Changing the interface between a nanobody and a HIT family protein

The surface covered by this nanobody consists of a helix near the C-terminus of the target, a HIT family protein from a Nitrospirota bacterium, together with a neighbouring loop. All structures and binding changes described here were predicted by computation, not observed in experiments.

Target sequence: MNDTIRKFGYPDSTVKEFTNWIILLRPHQLTLGSLVLVCKEPATAFSAVSTEAFAELRQVTTQVERGLQGAFRYDKINYLMLMMVDPHVHFHVVPRYGQERTFEGQKFYDYAWPGPPDFSRGNQTTEETNRAILAHLKAFY

Starting nanobody: QVQLVESGGALVQPGGSLRLSCAASGFTYPIEHMRWYRQAPGKEREWVAGMYAKSGKKSYEDSVKGRFTISRDDARNTVYLQMNSLKPEDTAVYYCNVFAREVYWGQGTQVTVSS

Modelled complex:
């Protein structure tokens, strides 16, 4: 396990674990259901990821998209590989919404729609709400 | 070992009522959330109602608000779903779902609403 995985709160934040990738709940909910998809390998460049890990992405992204669609019915999905602070290969996975959504009585917004995700603006959530989002996502996997 | 045992599913006429029960046992971590989901044949599983263990906050899917009530008996460690004014579109297998570090499912109980 690389340090980027631990920094995003593994194991408590785990939505689903695969052979070469892990899906973690993003602690700051840019939009409802925001995730981090982290490669388990120590690679710090995308091209350095193994053939096996690349091949697995088909299955991983299929399940990410299916789970998020079942849980939240997003309008669009964004995968952003930035790696400016955390060096291991990972994507911010940001479901996008053209209108507000309600999750268990709380409203969630996509403040940047229809533009790119704005990492400086997100939804304020309690730990209890984040645990509820995590639990709801896991119900679709 | 963790067990979730659901009961109360039945065949009822439109406008009728049912109470589903989910008896929970064997948890070694605190229960954080209790939920009911349902799945009709050929459809995706959908969330119906939920309850936060710590705050006691309850929430409902829009189509069941005012008709369904989630509740909990801590002494019996049981979660309930009171379903009133049942409609044919409520026909589904209903699943108890509990989050305590991990997600646990019951086996499901069939609710059929038909005239």

Residues are numbered sequentially along each chain, without an antibody numbering scheme. The target helix presented Glu128, Arg131 and Lys138 among alanines, followed at its end by Phe140, and the loop supplied Glu104. Each candidate was made from, and compared with, the best design so far, called the parent sequence.

1. With Glu32→Asp applied in the binder's CDR1, predicted binding was greatly reduced. Aspartate kept the salt bridge to target Arg131, but binder Ser55 lost both hydrogen bonds to target Glu128. A side chain one carbon shorter may have held the bridge only by shifting the binder.

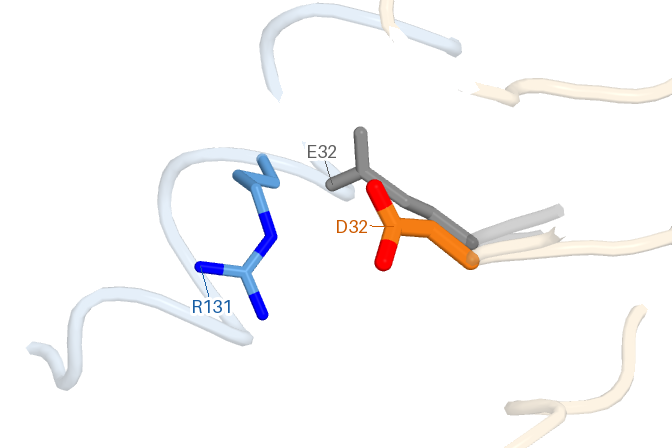
Glu32→Asp beside target Arg131, with the old side chain gray, the new one orange and target residues blue. The close-ups each come from a single predicted structure, whose polar contacts are dashed; a bond that most other predictions lack is treated as absent in the text.

2. For Glu32→Gln/Tyr52→Met, predicted affinity was far lower than for the parent sequence. The changes removed the charge facing target Arg131 and the CDR2 hydroxyl that bonded to target Glu104. No reliable binding pose emerged, and the effects of the two changes could not be separated.

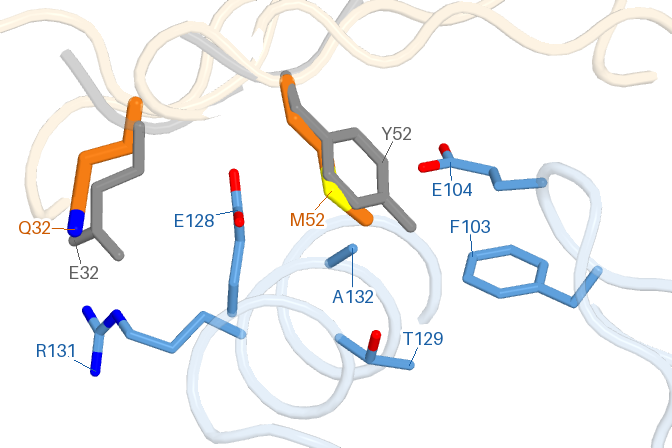
Glu32→Gln/Tyr52→Met with target Phe103, Glu104, Glu128, Thr129, Arg131 and Ala132.

3. Introducing Glu32→Leu sharply decreased the predicted affinity. Leucine cannot form a salt bridge with target Arg131, and the complex could not be modelled with confidence, which suggested that the glutamate helped to position the binder.

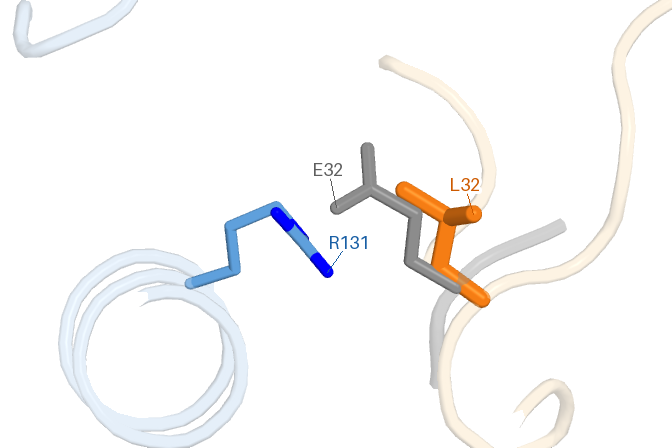
Glu32→Leu beside target Arg131.

4. The predicted outcome for Ser59→Asp, in CDR2, was a loss. Serine had rested against target Glu104. Aspartate kept this contact and added hydrogen bonds to the backbone of target Glu104 and Gly105, but placing one carboxylate near another may have cost more than those bonds returned.

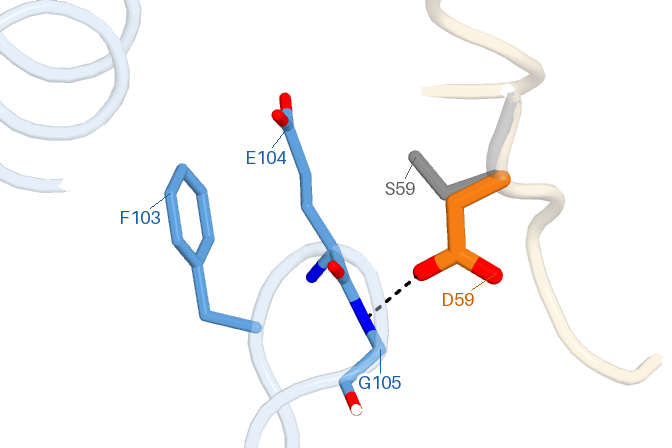
Ser59→Asp with target Phe103, Glu104 and Gly105.

5. Against the parent sequence, Ser59→Leu lost on predicted affinity. Leucine still touched target Glu104, and binder Val103 gained contact with target Ala135. However, binder Arg35 lost its packing against target His136, as did binder Tyr37 against target Ala139 and Phe140. The extra bulk may have disturbed the fit along the helix.

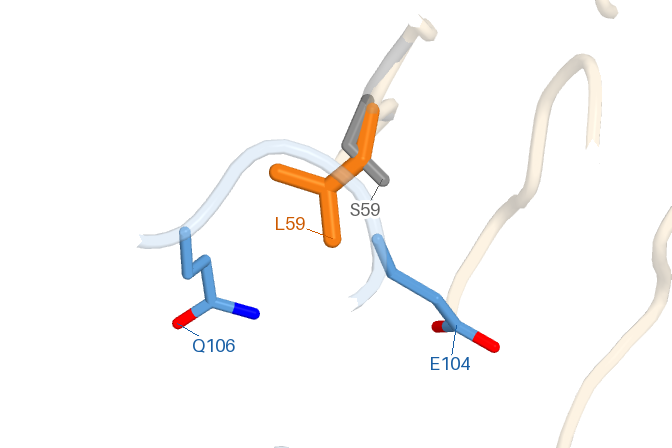
Ser59→Leu with target Glu104 and Gln106, the old binder superimposed on the new pose.

6. With Ser55→Leu/Ser59→Arg applied, modelled binding was reduced. Leucine gave up serine's hydrogen bonds to target Glu128 and found no lasting contact, while binder Tyr52 lost its packing against target Glu128 and Ala132. Arginine bonded to the backbone of target Glu104 but formed no salt bridge. Either change could have caused the loss.

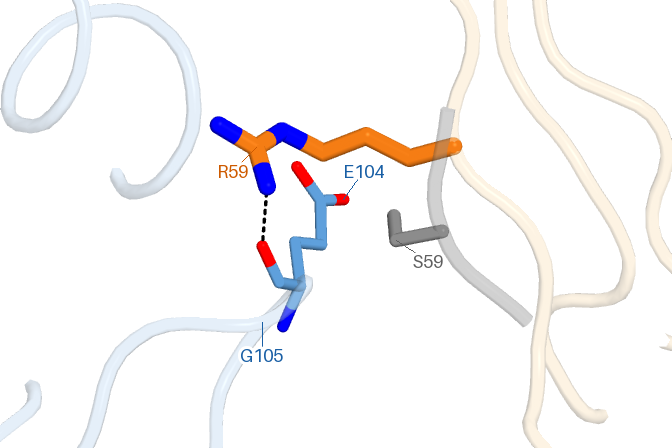
Ser59→Arg with target Glu104 and Gly105.

7. For Tyr52→Trp, predicted affinity was much lower, and no dependable pose was found. Tyrosine had lain against target Glu104, Glu128 and Ala132 and hydrogen bonded to Glu104. The larger indole, lacking that hydroxyl, probably fitted this acidic site poorly.

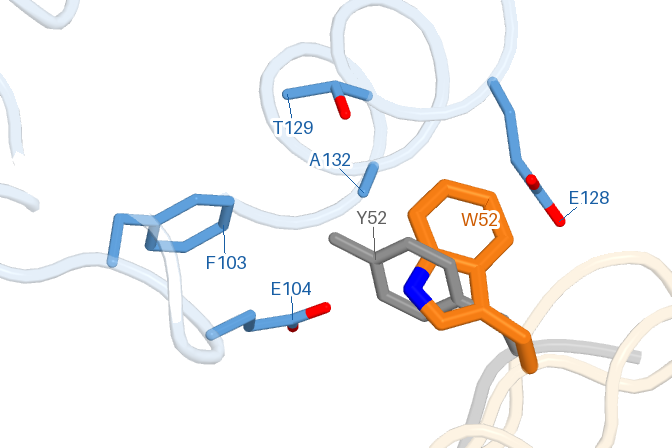
Tyr52→Trp with target Phe103, Glu104, Glu128, Thr129 and Ala132.

8. Introducing Tyr52→Arg increased the predicted affinity. Where tyrosine had hydrogen bonded to one glutamate, arginine formed salt bridges with both target Glu104 and Glu128 and added a hydrogen bond to target Thr129. This charge pairing apparently outweighed the loss of binder Trp47's contact with Glu104 and binder Ser55's backbone bond to Glu128. The candidate became the parent sequence.

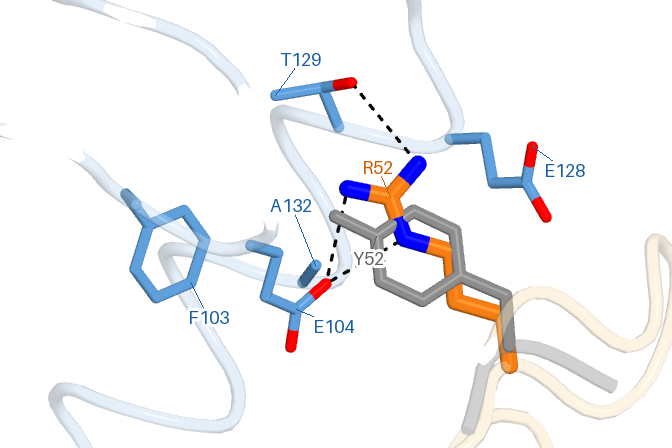
Tyr52→Arg with target Phe103, Glu104, Glu128, Thr129 and Ala132.

9. The predicted outcome for Glu32→Asp, now alongside Arg52, was a large loss. The bridge to target Arg131 again survived while other contacts suffered. Binder His33 lost its bond to the backbone of target Ala132 and its packing on Ala135, and binder Arg52 lost its bond to target Thr129. Side-chain length seemed to matter even with the charge preserved.

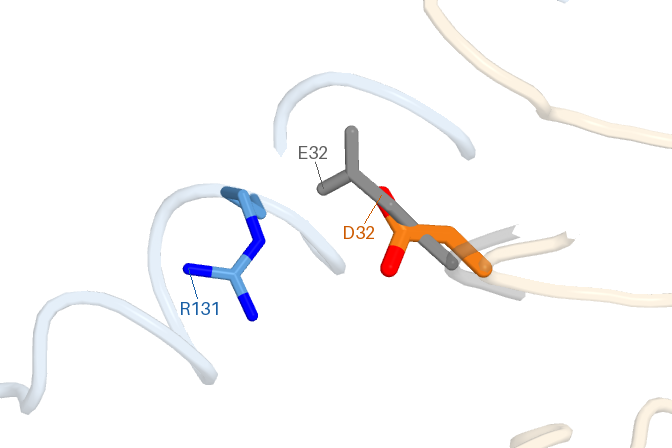
Glu32→Asp beside target Arg131.

10. Against the parent sequence, Glu32→Phe/Val103→Lys lost heavily on predicted affinity and gave no trustworthy pose. Phenylalanine removed the acidic partner of target Arg131, while lysine put a positive charge in CDR3 where valine had touched target Lys138. Both changes were plausible liabilities, but neither was tested alone.

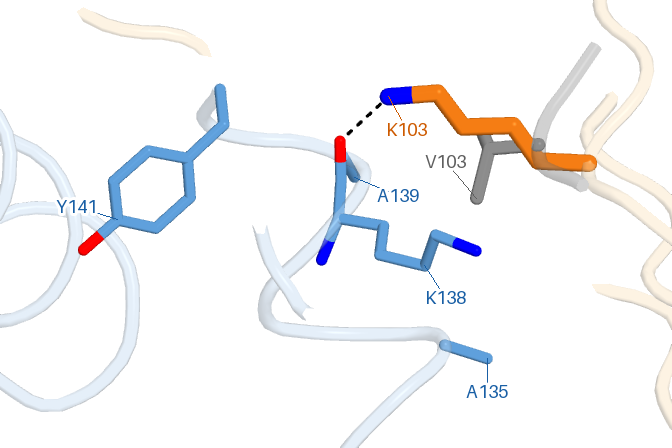
Val103→Lys with target Ala135, Lys138, Ala139 and Tyr141.

11. With His33→Phe applied in CDR1, predicted binding was enhanced. Phenylalanine gave up histidine's hydrogen bond to the backbone of target Ala132, but kept the packing on Arg131, Ala132 and Ala135 and also reached Glu128. Binder Ser55 lost its bond to Glu128, and binder Phe99 lost contact with target Arg131 and Leu134. A broad nonpolar ring probably suited the flat alanine patch well enough to compensate. The change was carried forward.

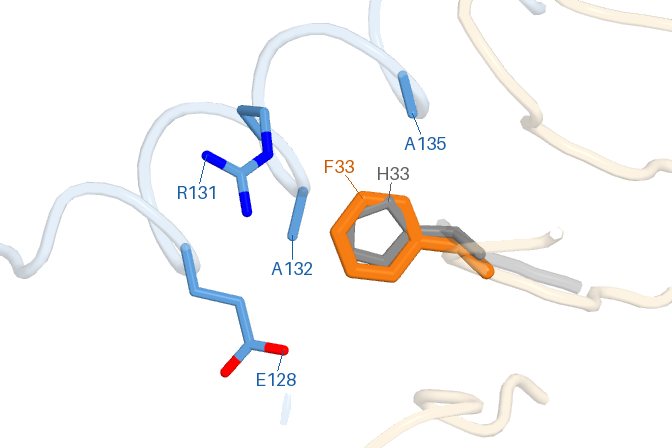
His33→Phe with target Glu128, Arg131, Ala132 and Ala135.

12. For Phe99→Leu, in CDR3, predicted affinity was far lower. Phenylalanine had spanned target Ala135 and Lys138, whereas leucine touched only Ala135, and binder Phe33 lost its own contact with that alanine. The two rings may have worked together to cover the helix.

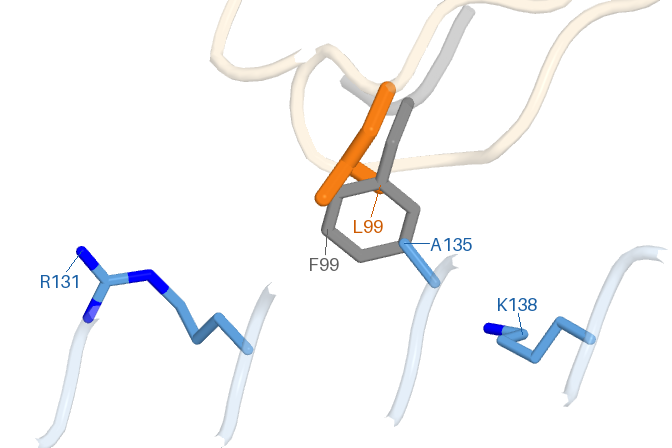
Phe99→Leu with target Arg131, Ala135 and Lys138.

13. Introducing Lys58→Ile/Val103→Pro increased the predicted affinity. Neither residue at binder position 58 made a steady contact, and proline lay against target Lys138 as valine had. Binder Ser55 regained its hydrogen bond to target Glu128. Proline may have stiffened CDR3, but the contacts did not show which change helped. Both entered the parent sequence.

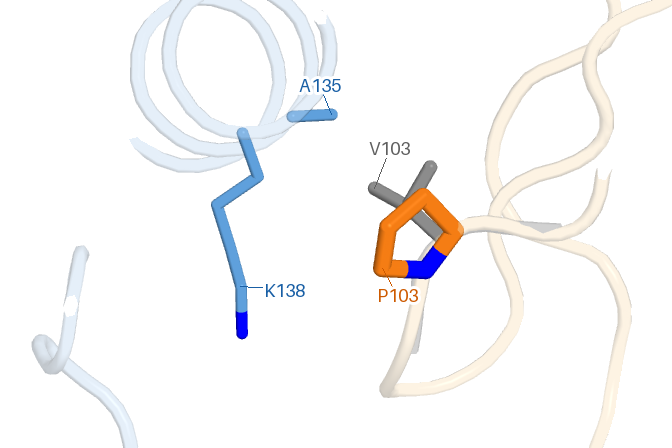
Val103→Pro with target Ala135 and Lys138.

14. The predicted outcome for Arg52→Leu was a large loss. Leucine still touched target Glu128, but both salt bridges and the bond to target Thr129 disappeared. Hydrogen bonds from binder Ser55 to Glu128 and from binder Lys57 to the backbone of target Glu104 also went. Nonpolar packing appeared to be a poor substitute for charge here.

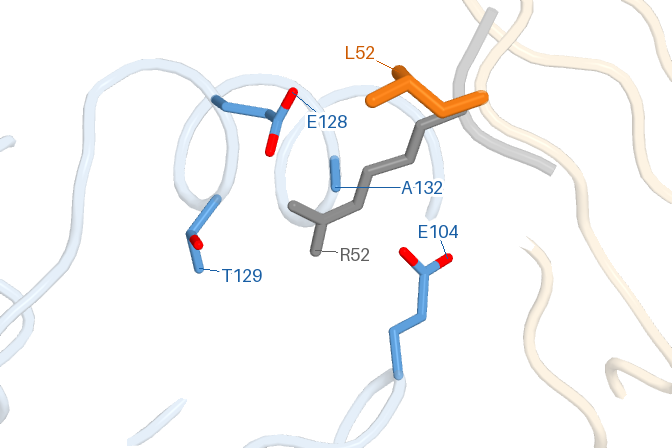
Arg52→Leu with target Glu104, Glu128, Thr129 and Ala132.

15. Against the parent sequence, Phe33→Leu/Ser55→Thr lost badly on predicted affinity. Leucine retained target Ala132 but not Arg131 or Ala135, and threonine only grazed target Glu128, to which serine had hydrogen bonded. Binder Trp47 exchanged target His136 for Glu104, and binder Lys57 lost its bond to the Glu104 backbone. Both changed sites lost contacts, so neither could be singled out.

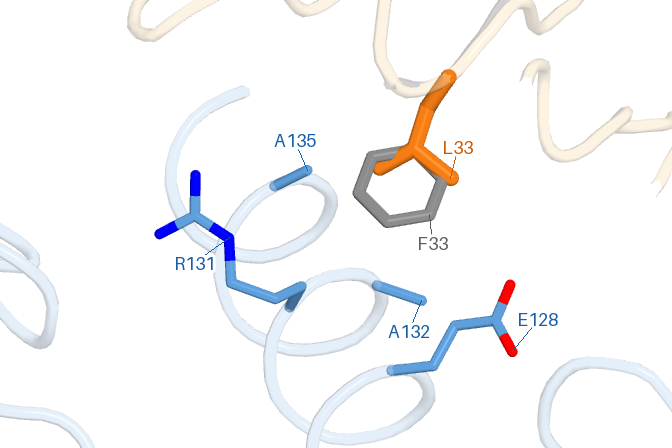
Phe33→Leu with target Glu128, Arg131, Ala132 and Ala135.

16. With Glu32→Tyr applied, predicted binding was reduced. Tyrosine replaced the salt bridge with packing against target Arg131, and binder Ser55 lost its bond to target Glu128. Aromatic contact with arginine may have offered partial compensation, since the loss was smaller than those with aspartate or leucine in earlier parents.

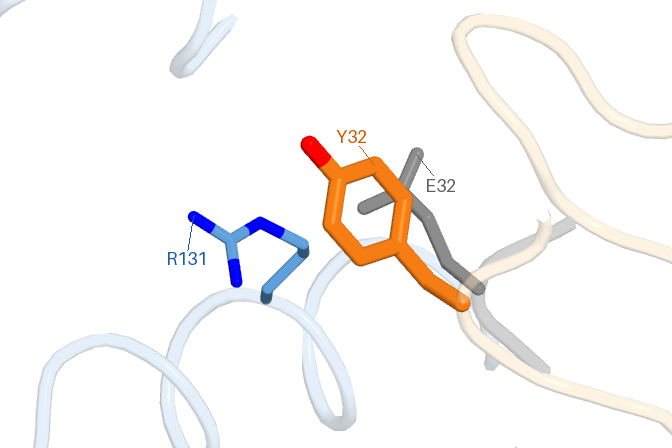
Glu32→Tyr beside target Arg131.

The best design was candidate 13, carrying His33→Phe/Tyr52→Arg/Lys58→Ile/Val103→Pro. Its interface was modelled with confidence, and it was predicted to bind far better than the starting nanobody.

Final nanobody: QVQLVESGGALVQPGGSLRLSCAASGFTYPIEFMRWYRQAPGKEREWVAGMRAKSGKISYEDSVKGRFTISRDDARNTVYLQMNSLKPEDTAVYYCNVFAREPYWGQGTQVTVSS

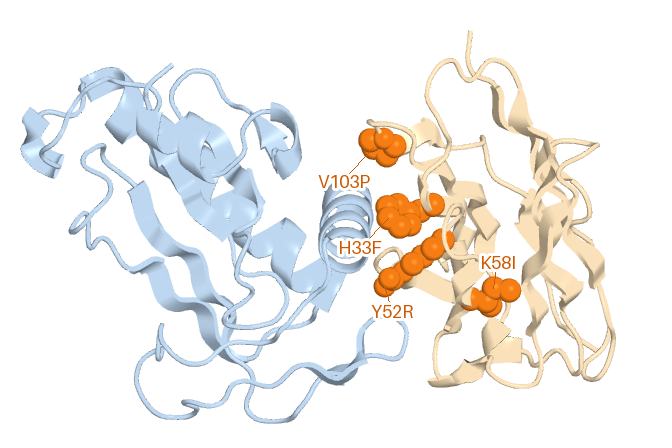
The final complex, with the target pale blue, the binder pale orange and side chains that differ from the start shown as orange spheres.

For this target, the predictions favored a binder with matched charges around a nonpolar centre. Binder position 52 did best with arginine, bridging target Glu104 and Glu128, and position 32 with glutamate, reaching target Arg131. Phenylalanines at binder positions 33 and 99 covered the helix around target Ala132 and Ala135. Small serines at binder positions 55 and 59 were never bettered, and proline at 103 was favored together with isoleucine at 58.

Other binder contacts were retained without being tested: Arg35 paired with target Glu104, Glu102 paired with target Lys138, and framework Tyr37, Arg45, Trp47 and Trp105 held the end of the target helix, from His136 to Phe140.

The predictions argued against shortening or neutralizing binder Glu32, placing tryptophan or leucine at 52, shrinking the aromatic side chains over the helix, and enlarging Ser59. Keeping or adding a local bond was not enough, so each change had to be judged by its effect on the whole interface.